# Substitutions in a minibinder against a cyanobacterial DjlA N-terminal domain protein

The target is a co-chaperone DjlA N-terminal domain-containing protein from Cyanophyceae.

Target sequence: MGLFDKVSQTRQETEVTLGPAESFAAIALIAVAADGYINDSESKAISMTLSRMQLFRSYPDDVMRKMLDRLLMIMQRQGVEVLFNAALATLPDELKETVFAVTTDIALADGEVSEEEEQLLNDLYSALGISEDIALKIIDVMLIKNKG

Starting binder sequence: DLSEEEIEELRREFEERNGPFFRRFFARNGEVSEETEARIRRILASFFERLLPYYEADRRARQ

In silico complex, binder last:
């Protein structure tokens, strides 16, 4: 256990307060990153997708960037699980299927699903509390959409 | 600026801190295959690289 573990433990006791938009973005960011890599292009893909949504109508590019920067900073300081749990606790129930759909669209952008991506999406819909029936429909639609 | 040794220490601590979350997330019947462990290590490494600028900024704020 290193010096930063003790500092991080102290920061983990700091309250993480998220609004609905931030909770949506946090879940999408974490799930896409868990898909296999997180880089500038995936961060931009998430930002572009979110900026088109009604939920983010009040988020011009600089506000969107600052929000995503804040979420990444929370992950660095307090850990990925702390952010994920705070986001799950705050995300409105009516947006749970929506965040799954957005995440699935991005994760399956090449129109194919690997065994690892299938496992990720299964774990995600379970954490979100989405029925298997709905989750499978969303996956099927995104595979159809992303063939082009 | 962070030295190469400090970066490696931070990477190790990040992976130790966040590894359990990903293992629970990908566990199947409480088990994680060797192939899934390798994938988790790649995810953690990629995450750390993306977060490195925030570690650098945090260091400067403490100076």
């Amino acid at each position: 256990m290193g010096l930063f573990d003790k500092v991080s433990q102290t920061r983990q006791e700091t309250e993480v307060t998220l609004g609905p938009a931030e909770s949506f973005a946090a879940i999408a960011l974490i799930a896409v990153a868990a898909d296999g890599y997180i880089n500038d292009s995936e961060s931009k893909a998430i930002s572009m997708t979110l900026s088109r949504m009604q939920l983010f109508r009040s988020y011009p590019d600089d506000v969107m960037r600052k929000m995503l920067d804040r979420l990444l900073m929370i992950m660095q300081r307090q850990g990925v699980e702390v952010l994920f749990n705070a986001a799950l606790a705050t995300l409105p129930d009516e947006l749970k299927e929506t965040v799954f759909a957005v995440t699935t669209d991005i994760a399956l952008a090449d129109g194919e699903v690997s065994e690892e991506e299938e496992q990720l999406l299964n774990d995600l819909y379970s954490a979100l509390g989405i029925s298997e029936d709905i989750a499978l429909k969303i996956i099927d639609v995104m595979l159809i959409k992303n063939k082009g | 600026d962070l030295s190469e040794e400090e970066i490696e220490e931070l990477r190790r601590e990040f992976e130790e801190r966040n590894g359990p979350f990903f293992r629970r997330f990908f566990a199947r019947n409480g088990e994680v295959s060797e192939e899934t462990e390798a994938r988790i290590r790649r995810i953690l490494a990629s995450f750390f690289e993306r977060l490195l600028p925030y570690y650098e900024a945090d260091r400067r704020a403490r100076q």

All structures and binding effects described here were computed, and none has been tested experimentally.

## Round 1: R50F

Compared with the starting design, R50F ranked higher for predicted binding. On the binder's second helix, R50 had touched target I38 and formed a salt bridge with D40. Phenylalanine gave up that bridge, kept I38 and reached target N39, S43 and L72, suggesting that nonpolar packing is worth more here than the charge pair. R50F was carried forward.

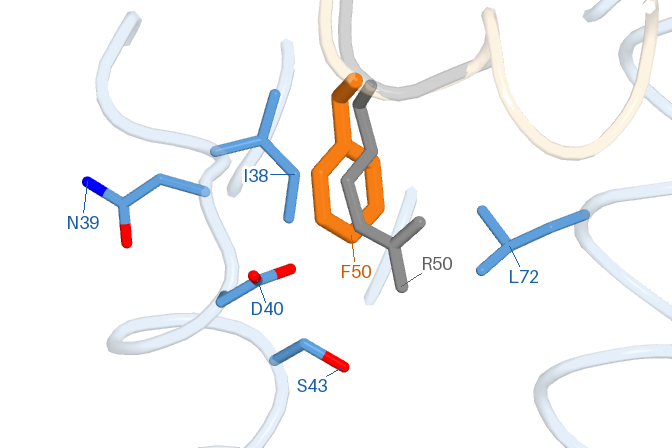
R50F near target I38, N39, D40, S43 and L72, with the old side chain gray, the new one orange and target residues blue. Each close-up shows one of several predicted models, with close polar atoms joined by dashes; the discussion ignores those that don't recur across predictions.

## Round 2: D58P

The predicted outcome for D58P, against the best design so far, was a loss. Proline replaced a salt bridge to target R77 with a contact to M73. It also lacks a backbone amide hydrogen, so it may have disturbed the binder's second helix.

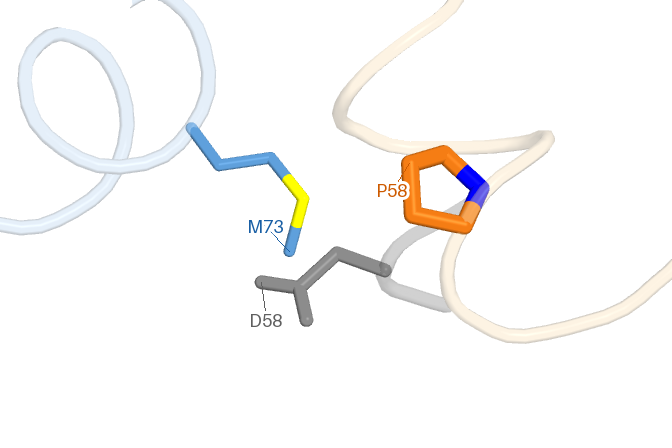
D58P beside target M73, with the old binder laid onto the new pose.

## Round 3: F47H

With F47H, the binder's modeled affinity fell. F47, on the second helix, had rested against target A33, I38, M75 and V80, whereas histidine kept only A33 and I38. Its polar ring probably suited this hydrophobic patch poorly.

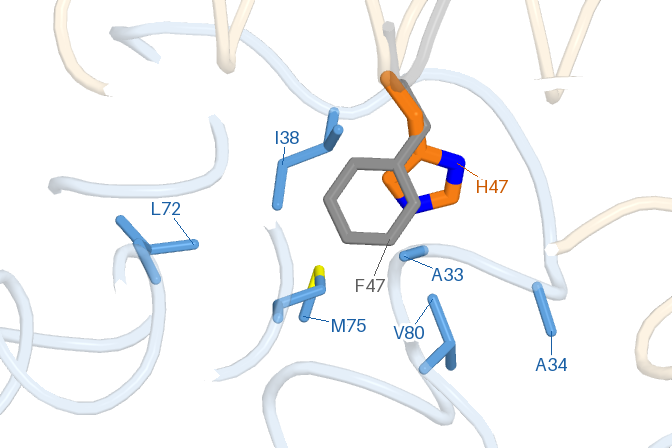
F47H among target A33, A34, I38, L72, M75 and V80.

## Round 4: F50E

F50E was predicted to make the binder hold the target less well. Glutamate made no lasting contact where phenylalanine had met target I38, N39, S43 and L72. It offers little nonpolar surface, and nearby target D40 may have repelled it.

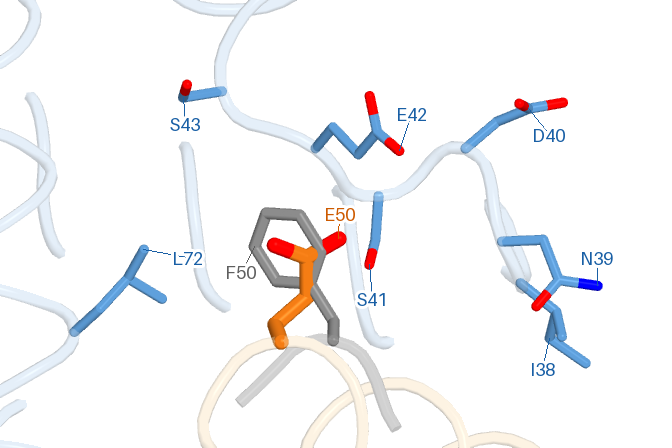
F50E near target I38, N39, D40, S41, E42, S43 and L72.

## Round 5: I43V

Set beside the best design so far, I43V ranked about equally for predicted binding. The shorter side chain, on the second helix, lost target G36 but still met A34, which apparently sufficed. I43 was retained.

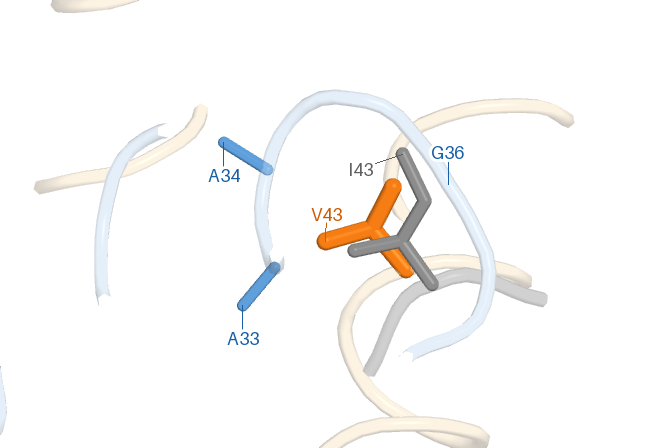
I43V beside target A33, A34 and G36.

## Round 6: Y55T

For Y55T, the computed outcome was essentially a wash. Threonine touched target Q76 as tyrosine had, so this second-helix position did not seem to need a ring. The substitution was not kept.

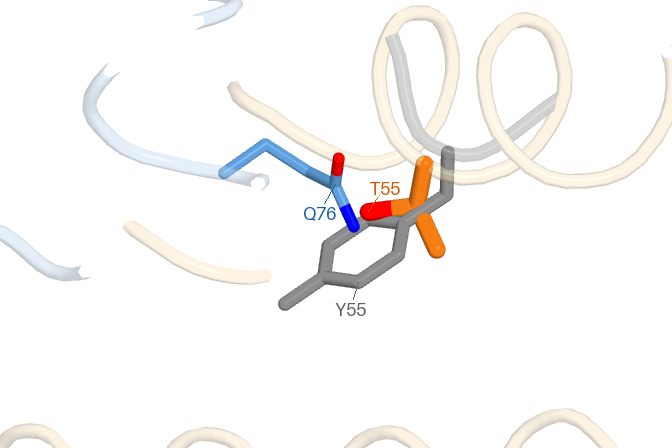
Y55T next to target Q76.

## Round 7: F50W

When F50W was introduced, predicted affinity held roughly steady. Tryptophan kept target I38 and L72 and traded N39 and S43 for L29 and M75. The site appeared to accept either aromatic side chain, and F50 stayed.

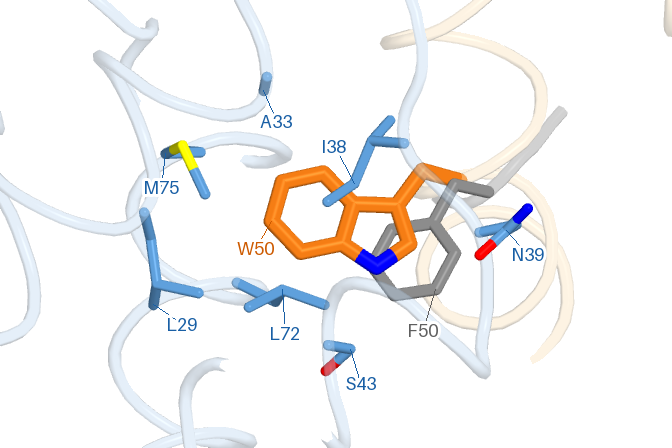
F50W among target L29, A33, I38, N39, S43, L72 and M75.

## Round 8: Y55N

Y55N was expected to weaken binding. Asparagine still touched target Q76, as tyrosine and threonine had, so that contact does not explain the difference. Elsewhere, binder I43 lost target G36 and binder F50 lost target S43, though whether this mattered is unclear.

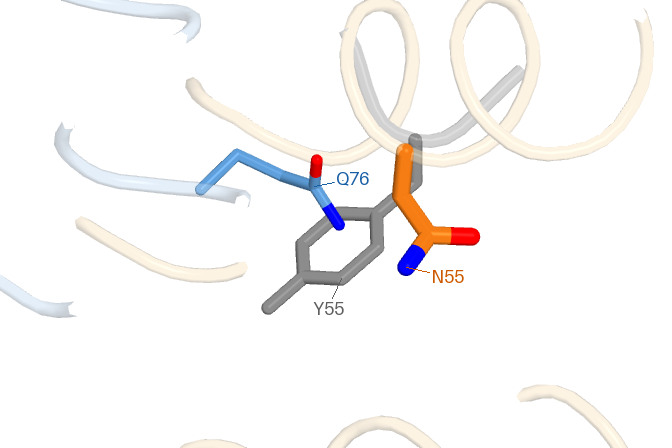
Y55N next to target Q76.

## Round 9: F22D

Relative to the best design so far, F22D ranked far lower for predicted binding. F22, on the binder's first helix, had lain against target A34 and V80. Aspartate held neither steadily, and the binder adopted a different pose, plausibly because a charge is costly against such a nonpolar surface.

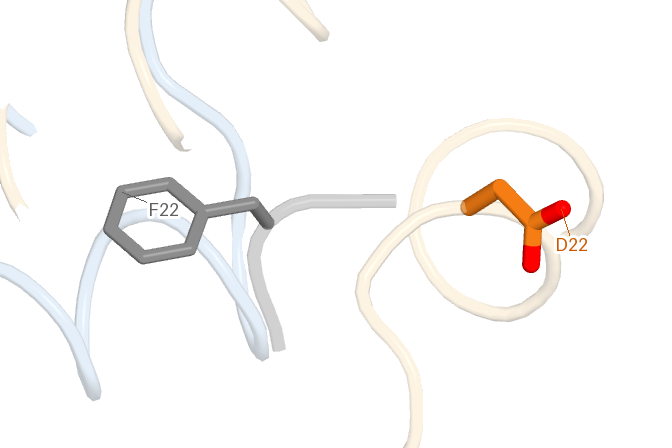
F22D with the old binder laid onto the new pose and no target residue close enough to be drawn.

## Round 10: Y54W

The modeled result of Y54W was a loss. Both rings, projecting from the second helix, contacted target D69, L72, M73 and Q76, but tryptophan's hydrogen bond went to the backbone of D69. Tyrosine's hydroxyl may offer better geometry, although such similar contacts leave the cause uncertain.

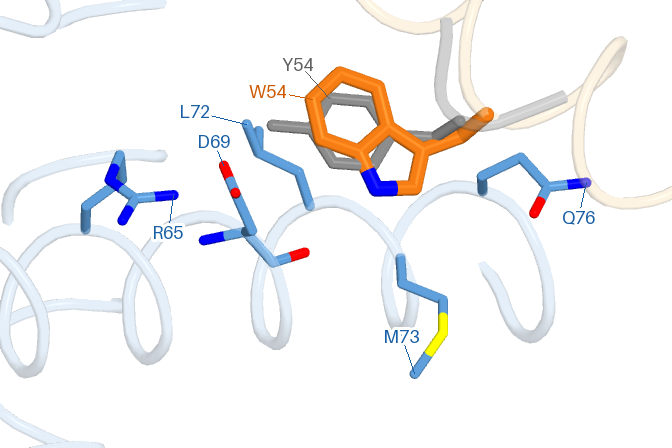
Y54W among target R65, D69, L72, M73 and Q76.

## Round 11: R28K

With R28K, computed affinity stayed about level. R28, in the loop between the binder's helices, had touched target Q119, while lysine found no consistent partner. That contact seemingly contributed little, and R28 remained.

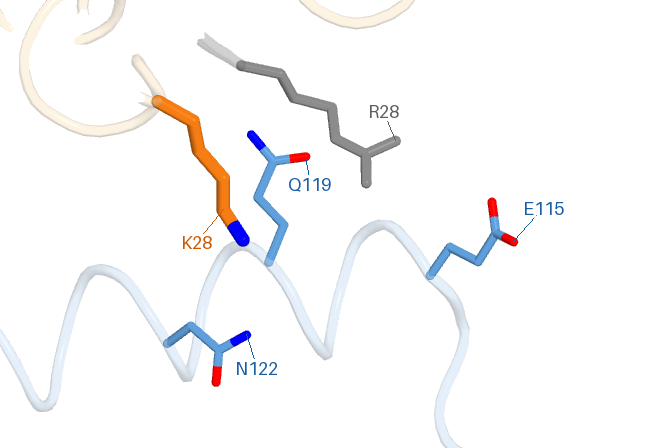
R28K near target E115, Q119 and N122.

## Round 12: N18M

N18M was predicted to make binding much worse. N18, on the first helix, had nestled against target V80 and hydrogen-bonded to its backbone, a bond methionine's side chain cannot replace. The variant could not be placed reliably on the target, suggesting that the asparagine helped fix the binder's position.

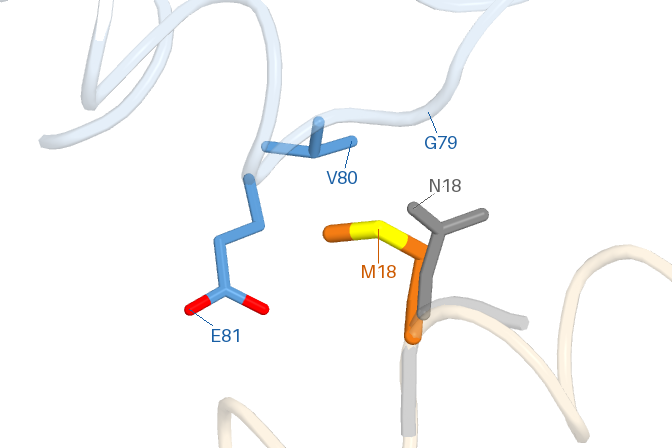
N18M near target G79, V80 and E81, with the variant laid onto the earlier design's pose.

## Round 13: F22K

Against the best design so far, F22K ranked far lower for predicted binding. Lysine still reached target A34 but lost V80. Since aspartate had also fared badly, this nonpolar site appeared to reject charge of either sign.

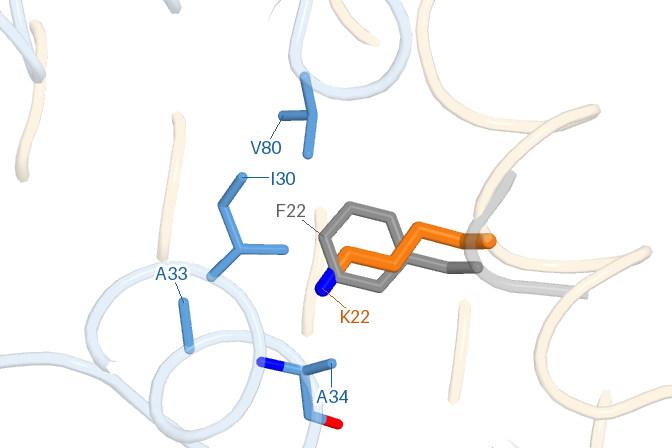
F22K among target I30, A33, A34 and V80.

## Round 14: F47M

The predicted outcome for F47M was a gain. Methionine let go of target I38 but kept A33, M75 and V80, the latter two being those histidine had lost. Binder L51 also regained target M75, and binder F26 regained target L120. A flexible hydrophobic chain may have let the surrounding surfaces settle together better than a rigid ring did. F47M was carried forward alongside R50F.

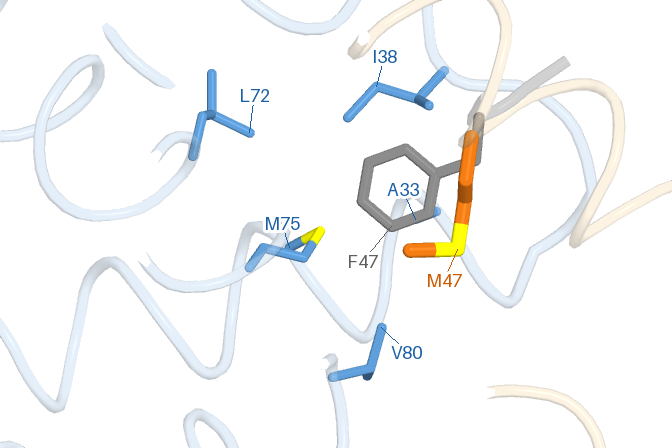
F47M among target A33, I38, L72, M75 and V80.

## Round 15: F21I

With F21I, modeled affinity fell sharply. F21, on the first helix, had spanned target V80, E81 and F84, and the variant yielded no trustworthy bound arrangement. Isoleucine is also hydrophobic, so the ring's reach and flat shape probably mattered.

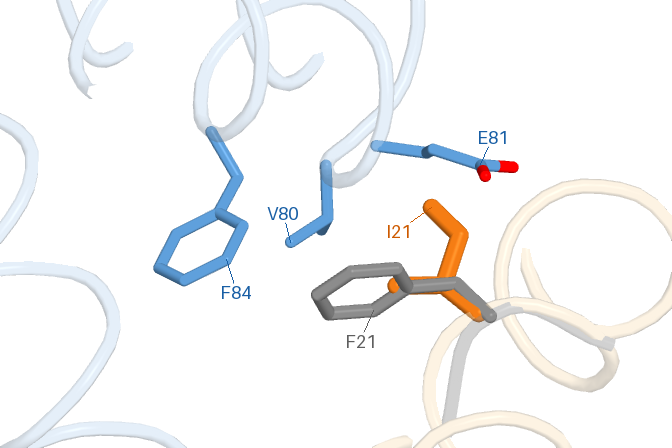
F21I near target V80, E81 and F84, with the variant laid onto the earlier design's pose.

## Round 16: F22M

F22M was expected to leave binding about unchanged. Methionine only grazed target A34 and lost V80, while binder M47 lost target M75 and V80. Tolerance of such sparse contact suggests that charge, more than lost packing, had hurt the aspartate and lysine variants. F22 was kept.

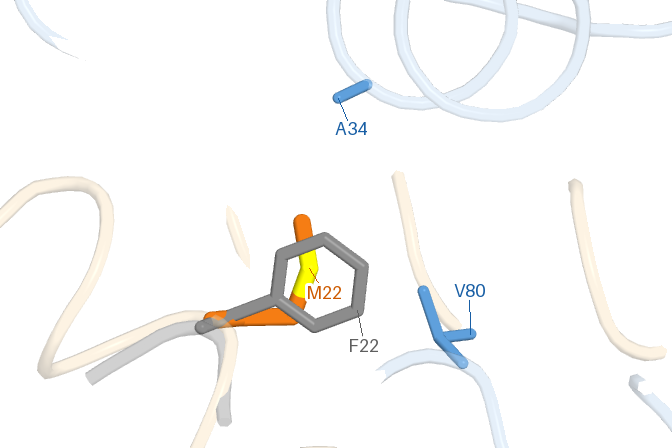
F22M beside target A34 and V80.

## Round 17: R28K

Compared with the best design so far, which now contained M47, R28K ranked about equally for predicted binding. Here the loop arginine formed a salt bridge with target D123, and lysine formed one with target E115 instead. One charge pair apparently stood in for another, and R28 stayed.

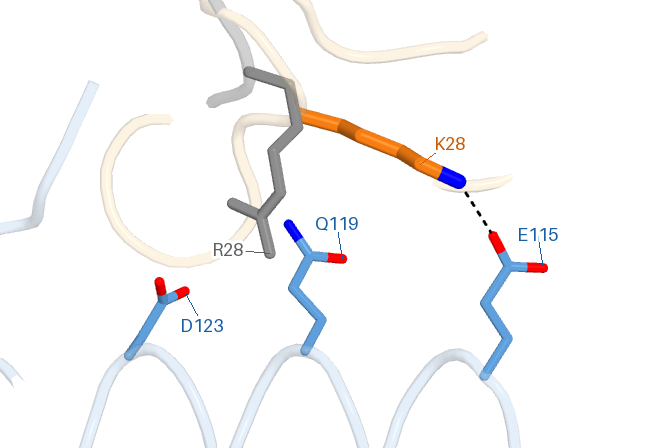
R28K near target E115, Q119 and D123.

## The final design

The best design overall carried R50F and F47M and ranked far above the start for predicted binding, with a confidently modeled interface.

Final binder sequence: DLSEEEIEELRREFEERNGPFFRRFFARNGEVSEETEARIRRILASMFEFLLPYYEADRRARQ

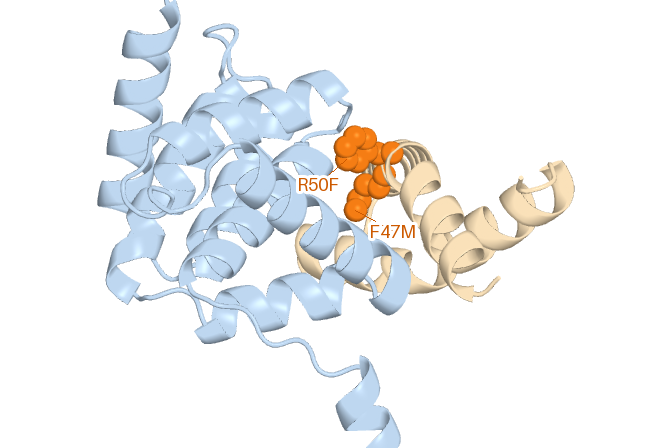
The final complex, with the target pale blue, the binder pale orange and the side chains that differ from the start shown as orange spheres.

## What this target wants from a binder

The predictions favor a largely hydrophobic interface built from both binder helices. On the first, they favor asparagine at position 18 to bond with the backbone of target V80, and phenylalanine at 21 across target V80, E81 and F84. Position 22, facing target A34 and V80, did best with a nonpolar side chain, either phenylalanine or methionine.

On the second helix, they favor methionine at 47 against target A33, M75 and V80, and an aromatic ring at 50 against target I38 and L72. Tyrosine was preferred at 54 beside target D69, as was aspartate at 58 opposite target R77. There was more latitude for valine at 43, threonine at 55 and lysine at 28.

The predictions argue against charge at binder positions 22 and 50, histidine at 47 and proline at 58. They also disfavor methionine at 18, isoleucine at 21, tryptophan at 54 and asparagine at 55.